# Substitutions in a nanobody against FdxN element excision controlling factor protein

The target was the FdxN element excision controlling factor protein from Cyanobacteriota.

Target sequence: MDKVTHYRQVIKEIIHQHSRYSPSQKDCDTLGIIDEASDNYLLVDVGWYDSKRTHFVILHLRIVEQKIYVEWDGLESGVTRILLDKGVPKDDIILGFIRPEKRDLIDFSLI

Starting nanobody (VHH), numbered sequentially along the chain: EVQLVESGGGVVQPGGSLRLSCAASGFLILVRPMSWVRQAPGKGPEWVSSIIQGSDDTLYADSVKGRFTISRDNSKNTLYLQMNSLRPEDTALYYCARDLYRPYFLRFSVSSQGTLVTVSS

Every structure and ranking here came from computational predictions of the interface, and none reflects a measured affinity.

## 1. Position 26

The first mutant changed G to A at position 26 of the binder and ranked about level with the starting design, which remained the baseline. Both residues only grazed target L110, so the added methyl group apparently had little to do. Elsewhere, binder R102 gained packing against target D45, with no clear benefit.

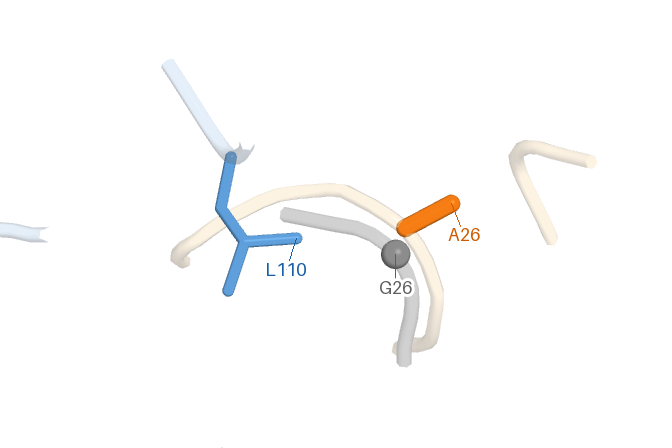
G to A at position 26 beside target L110, with the old side chain in gray, the new one in orange and target residues in blue. Throughout, dashed lines are the polar contacts of just the one model drawn; the text counts only contacts that most of the models share.

## 2. Positions 27, 31 and 52

Combining F to I at position 27, V to F at position 31 and I to Y at position 52 lowered the ranking. In the baseline, binder V31 rested against target F97 and I111, binder I52 lay against target W72, and binder F27 only brushed target L110. The mutant could not be placed reliably on the target. Aromatic rings may have crowded sites suited to smaller side chains, but no single substitution could be blamed.

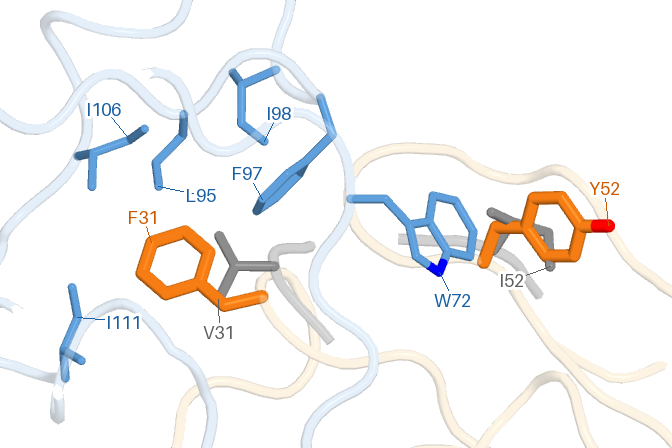
V to F at position 31 and I to Y at position 52, with target residues including W72, F97 and I111.

## 3. Position 102

With R to L at position 102, the design ranked lower. The arginine had formed a salt bridge with target D45 while packing against target F56 and I58, whereas leucine barely reached F56. Arginine offers a long aliphatic stem and a charged tip, and leucine probably lacked both the reach and the polarity for this mixed surface.

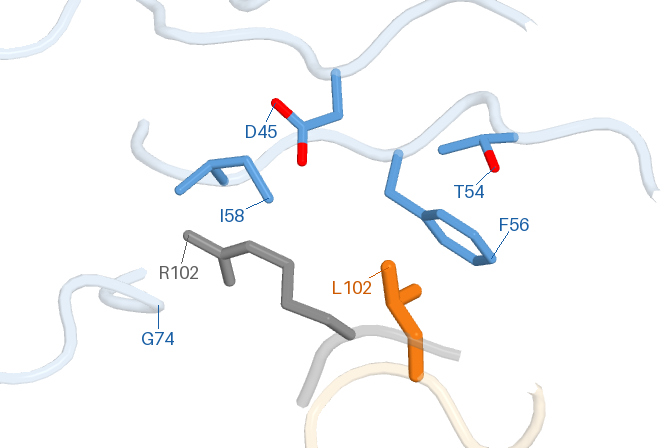
R to L at position 102, with target D45, T54, F56, I58 and G74.

## 4. Position 26

Changing G to T at position 26 left the ranking essentially unchanged, and glycine stayed. Threonine made the same glancing contact with target L110, suggesting a position at the rim of the interface. Binder R32 picked up a hydrogen bond to the backbone of target S77, without evident advantage.

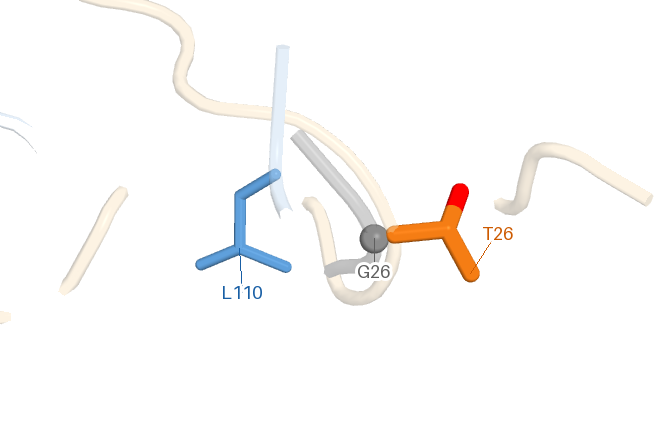
G to T at position 26 next to target L110.

## 5. Position 105

The mutant with F to Y at position 105 ranked alongside the baseline and was not kept. Either ring leaned against target Y49, and the added hydroxyl appeared to find no partner.

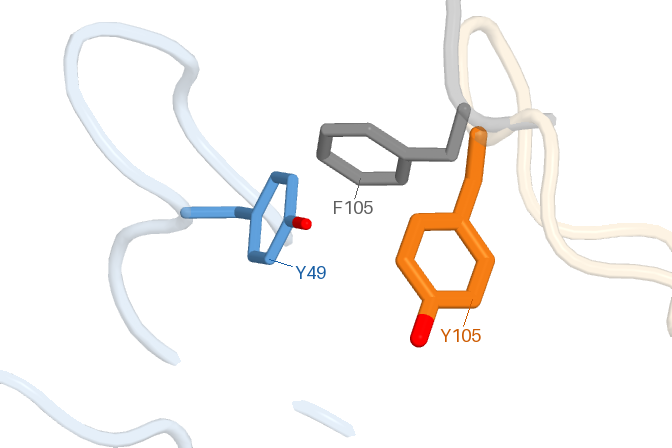
F to Y at position 105 near target Y49, with the old binder superimposed on the new pose.

## 6. Position 104

Substituting Y to W at position 104 made no real difference to the ranking, so tyrosine remained. Tyrosine had lain against target Y49 and K52, while tryptophan settled against target F56 instead. The larger ring seemed to trade one patch for another of similar value.

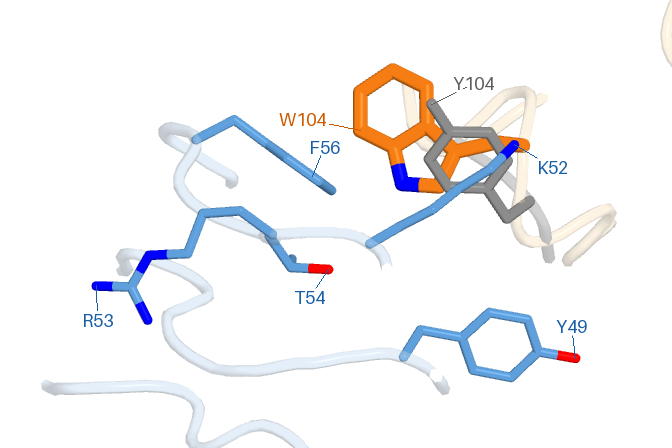
Y to W at position 104, with target Y49, K52, R53, T54 and F56.

## 7. Positions 27, 54 and 104

Together, F to L at position 27, G to A at position 54 and Y to R at position 104 ranked lower. Binder F27 and G54 had been marginal contacts, the former near target L110 and the latter near target F97 and I98. Binder Y104 had packed against target Y49 and K52, so an arginine there might have been repelled by the lysine. That remained a guess, since the substitutions came together and the predicted complex was unreliable.

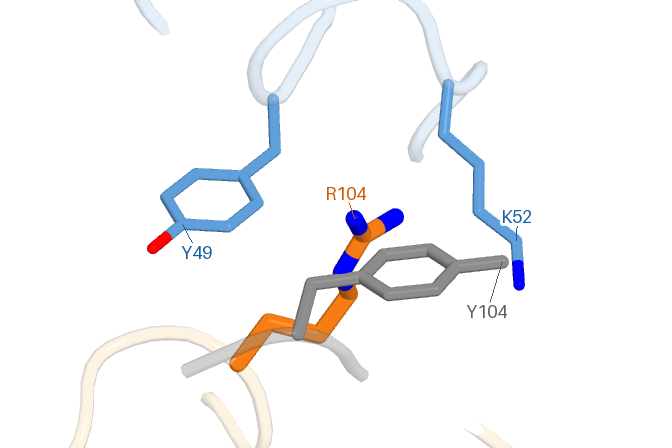
Y to R at position 104, with target Y49 and K52.

## 8. Positions 28, 103 and 104

A mutant carrying L to P at position 28, P to I at position 103 and Y to F at position 104 ranked lower than the baseline. Its placement on the target was uncertain. Binder L28 had packed against target I106 and L110 and made a backbone-to-backbone hydrogen bond with L110. Proline lacks an amide hydrogen and restricts the backbone, so it could have disrupted that pairing. The other substitutions could also have mattered: binder P103 had no consistent target contact but may have shaped its loop, and binder Y104 lost its hydroxyl beside target Y49 and K52.

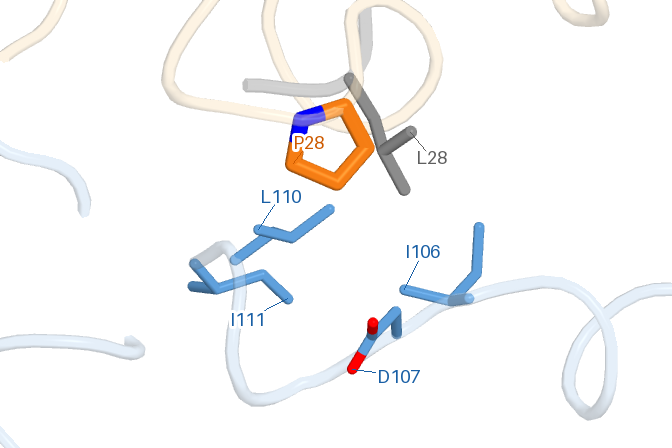
L to P at position 28, with target I106, D107, L110 and I111.

## 9. Position 102

The substitution R to T at position 102 pushed the ranking lower. Threonine still met target F56, but the salt bridge to target D45 and the contact with target I58 disappeared. Binder L100 also lost its packing against target E76, as did binder Y101 against target W72. Both shorter, uncharged replacements had now fallen behind arginine, which may have helped to position the surrounding loop.

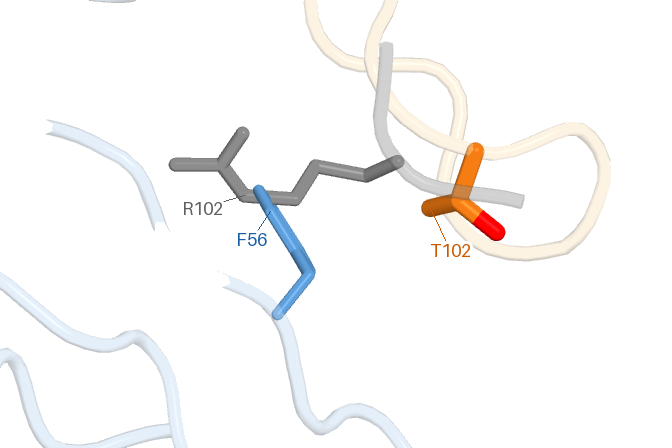
R to T at position 102 near target F56, with the old binder overlaid on the new pose.

## 10. Position 105

With F to R at position 105, the mutant ranked higher and became the baseline. Arginine preserved the packing against target Y49 and added a salt bridge to target D45, although binder R102 lost its packing against target F56. The charge pairing, which neither phenylalanine nor tyrosine could provide, was a plausible source of the gain.

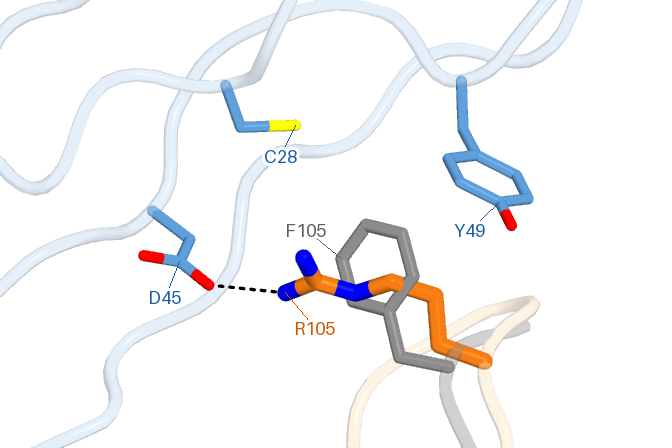
F to R at position 105, with target C28, D45 and Y49.

## 11. Position 54

Changing G to N at position 54 gave a lower ranking than the new baseline. Glycine had skimmed target F97 and I98, and asparagine skimmed only F97. So small a difference in contacts did not explain the result, though the loop may have needed glycine's backbone freedom.

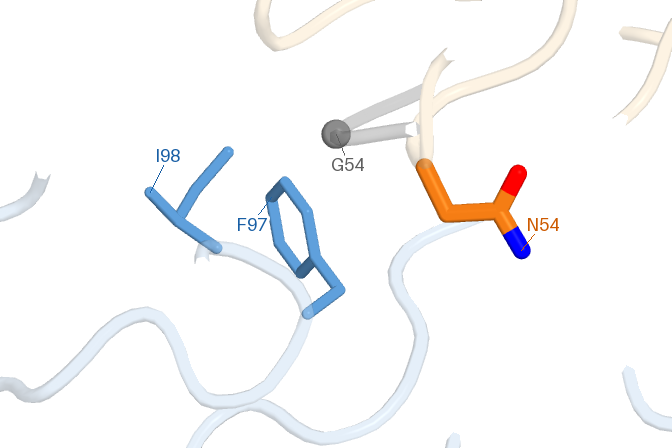
G to N at position 54, with target F97 and I98.

## 12. Position 101

The mutant with Y to L at position 101 ranked higher, and L101 joined R105 in the baseline. Tyrosine had been packing against target F56 and W72, yet leucine made no persistent target contact, and binder L28 lost its packing against target I106. The contacts did not account for the improvement. Perhaps the smaller side chain let the loop settle more easily.

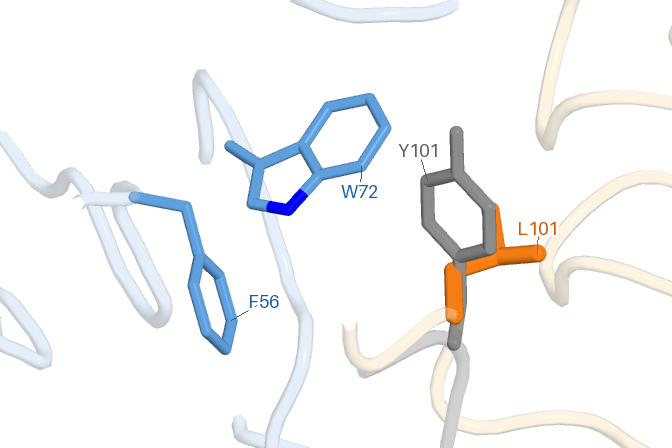
Y to L at position 101, with target F56 and W72.

## 13. Positions 32, 54 and 103

Introducing R to Q at position 32, G to I at position 54 and P to W at position 103 sent the ranking far lower. In the baseline, binder R32 hydrogen bonded to the backbone of target E76, binder G54 lightly touched target F97 and I98, and binder P103 now rested against target F56. No dependable arrangement emerged for the mutant. Replacing both glycine and proline with bulky residues may have distorted the loops, and glutamine may have been too short for the hydrogen bond, but these effects could not be separated.

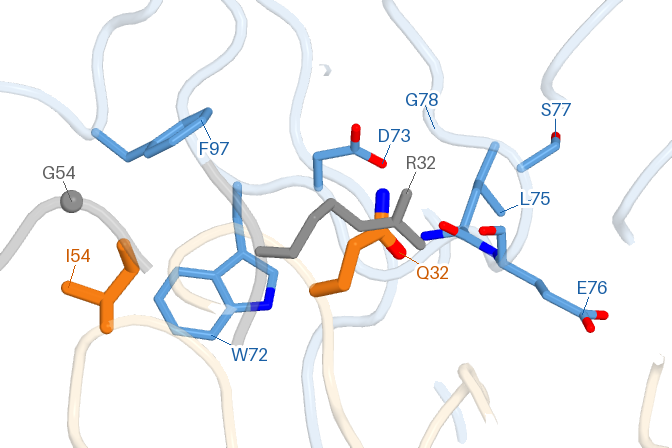
R to Q at position 32 and G to I at position 54, with target residues including W72, E76, S77 and F97.

## 14. Position 26

After G to L at position 26, the ranking held about steady and the baseline was retained. Even leucine merely brushed target L110. Like alanine and threonine, it suggested a position that tolerated substitution but offered little in return.

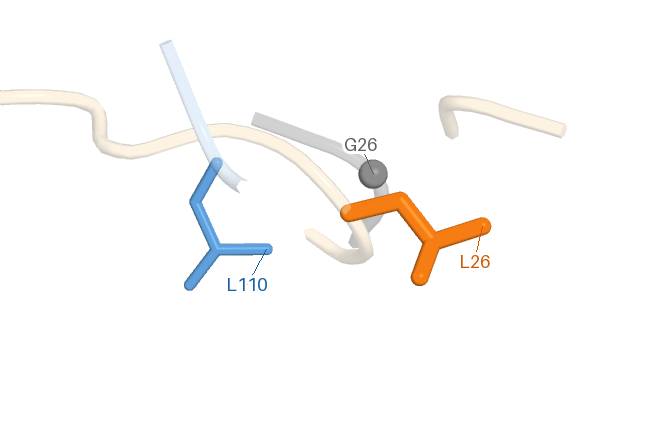
G to L at position 26 beside target L110.

## 15. Position 100

The design with L to R at position 100 ranked lower. Arginine kept leucine's packing against target E76 and added a salt bridge to it, and binder S109 gained a hydrogen bond to the same glutamate. Meanwhile, binder R102 recovered its earlier salt bridge with target D45 but gave up the hydrogen bond it had by then formed with the backbone of target G74. That loss, or the cost of stripping water from charged groups, may have outweighed the new interactions.

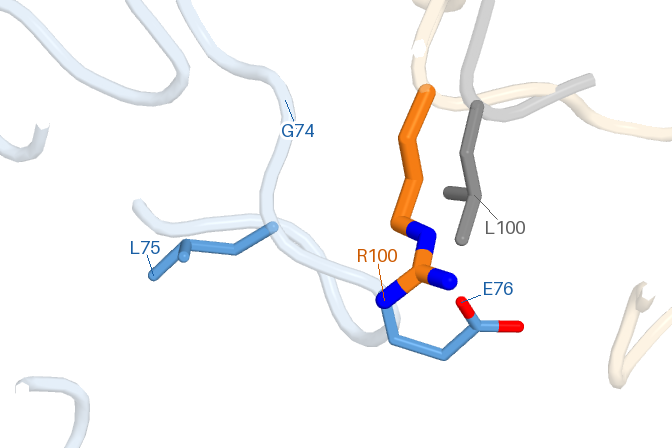
L to R at position 100, with target G74, L75 and E76.

## 16. Positions 33, 104 and 105

The combination of P to N at position 33, Y to H at position 104 and R to S at position 105 ranked higher, and all three were carried into the baseline. Binder N33 packed against target W72, whereas proline had made no lasting contact. Binder H104 left target Y49, stayed against target K52 and hydrogen bonded to the backbone of target R53.

Binder S105 had no regular partner, giving up arginine's salt bridge to target D45 and its packing against target Y49. Binder V31 also lost its packing against target I111. The new contacts may have more than repaid these losses, but no mutant isolated any of the three substitutions.

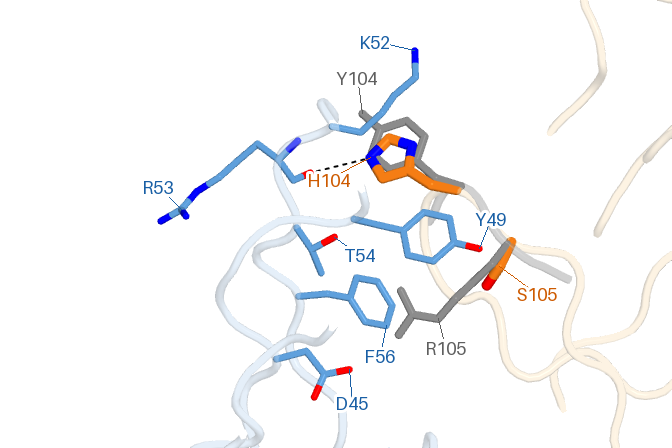
Y to H at position 104 and R to S at position 105, with target residues including D45, Y49, K52 and R53.

## 17. Position 52

Substituting I to H at position 52 lowered the ranking, so isoleucine stayed. Both side chains lay against target W72, and binder V31 even regained target I111, leaving no obvious explanation in the contacts. A branched hydrocarbon may simply have suited the tryptophan better than a polar ring did.

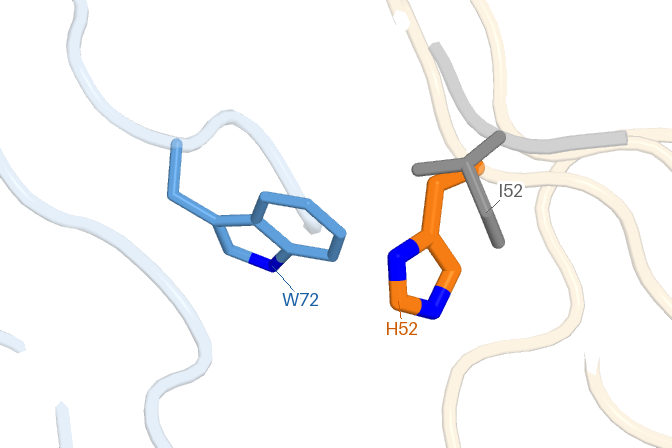
I to H at position 52 beside target W72.

## The best design and what the predictions favored

Mutant 16 was the best design, ranking far higher than the start and having a confidently predicted interface. Its net substitutions were P to N at position 33, Y to L at position 101, Y to H at position 104 and F to S at position 105.

Final sequence: EVQLVESGGGVVQPGGSLRLSCAASGFLILVRNMSWVRQAPGKGPEWVSSIIQGSDDTLYADSVKGRFTISRDNSKNTLYLQMNSLRPEDTALYYCARDLLRPHSLRFSVSSQGTLVTVSS

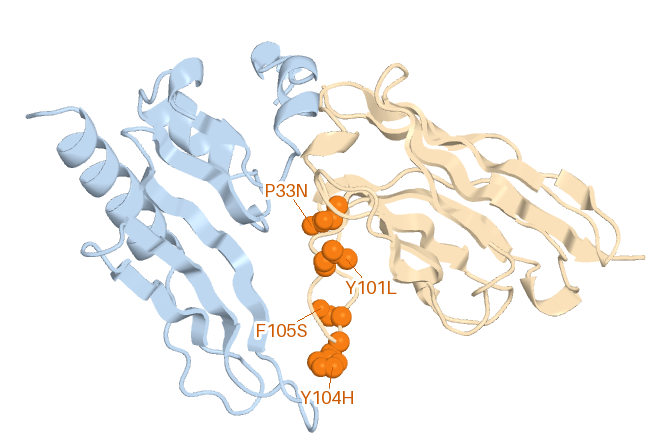
The whole final complex, with the target in pale blue, the binder in pale orange and side chains that differ from the start as orange spheres.

The predictions favored aliphatic side chains against the target's hydrophobic surface: binder L28, L30 and V31 covered target F97, I98, I106 and L110, while binder I52 met target W72 alongside the polar N33 and Q53. Binder P103 rested against target F56, and binder L100 and S109 against target E76.

They also favored polar side chains that reached the target's backbone, with binder R32 bonding to target E76 and S77, binder Q53 to target D73, binder R102 to target G74 and binder H104 to target R53. A salt bridge to target D45 appeared useful along the way but was absent from the best design.

On the binder, the predictions preferred leucine to tyrosine at position 101 and were indifferent to the substitutions tried at position 26. They argued against shortening R102, putting arginine at position 100 or histidine at position 52, and replacing G54 with asparagine. Proline at position 28 and aromatic rings at positions 31 and 52 also looked risky, though these were tested only in combinations.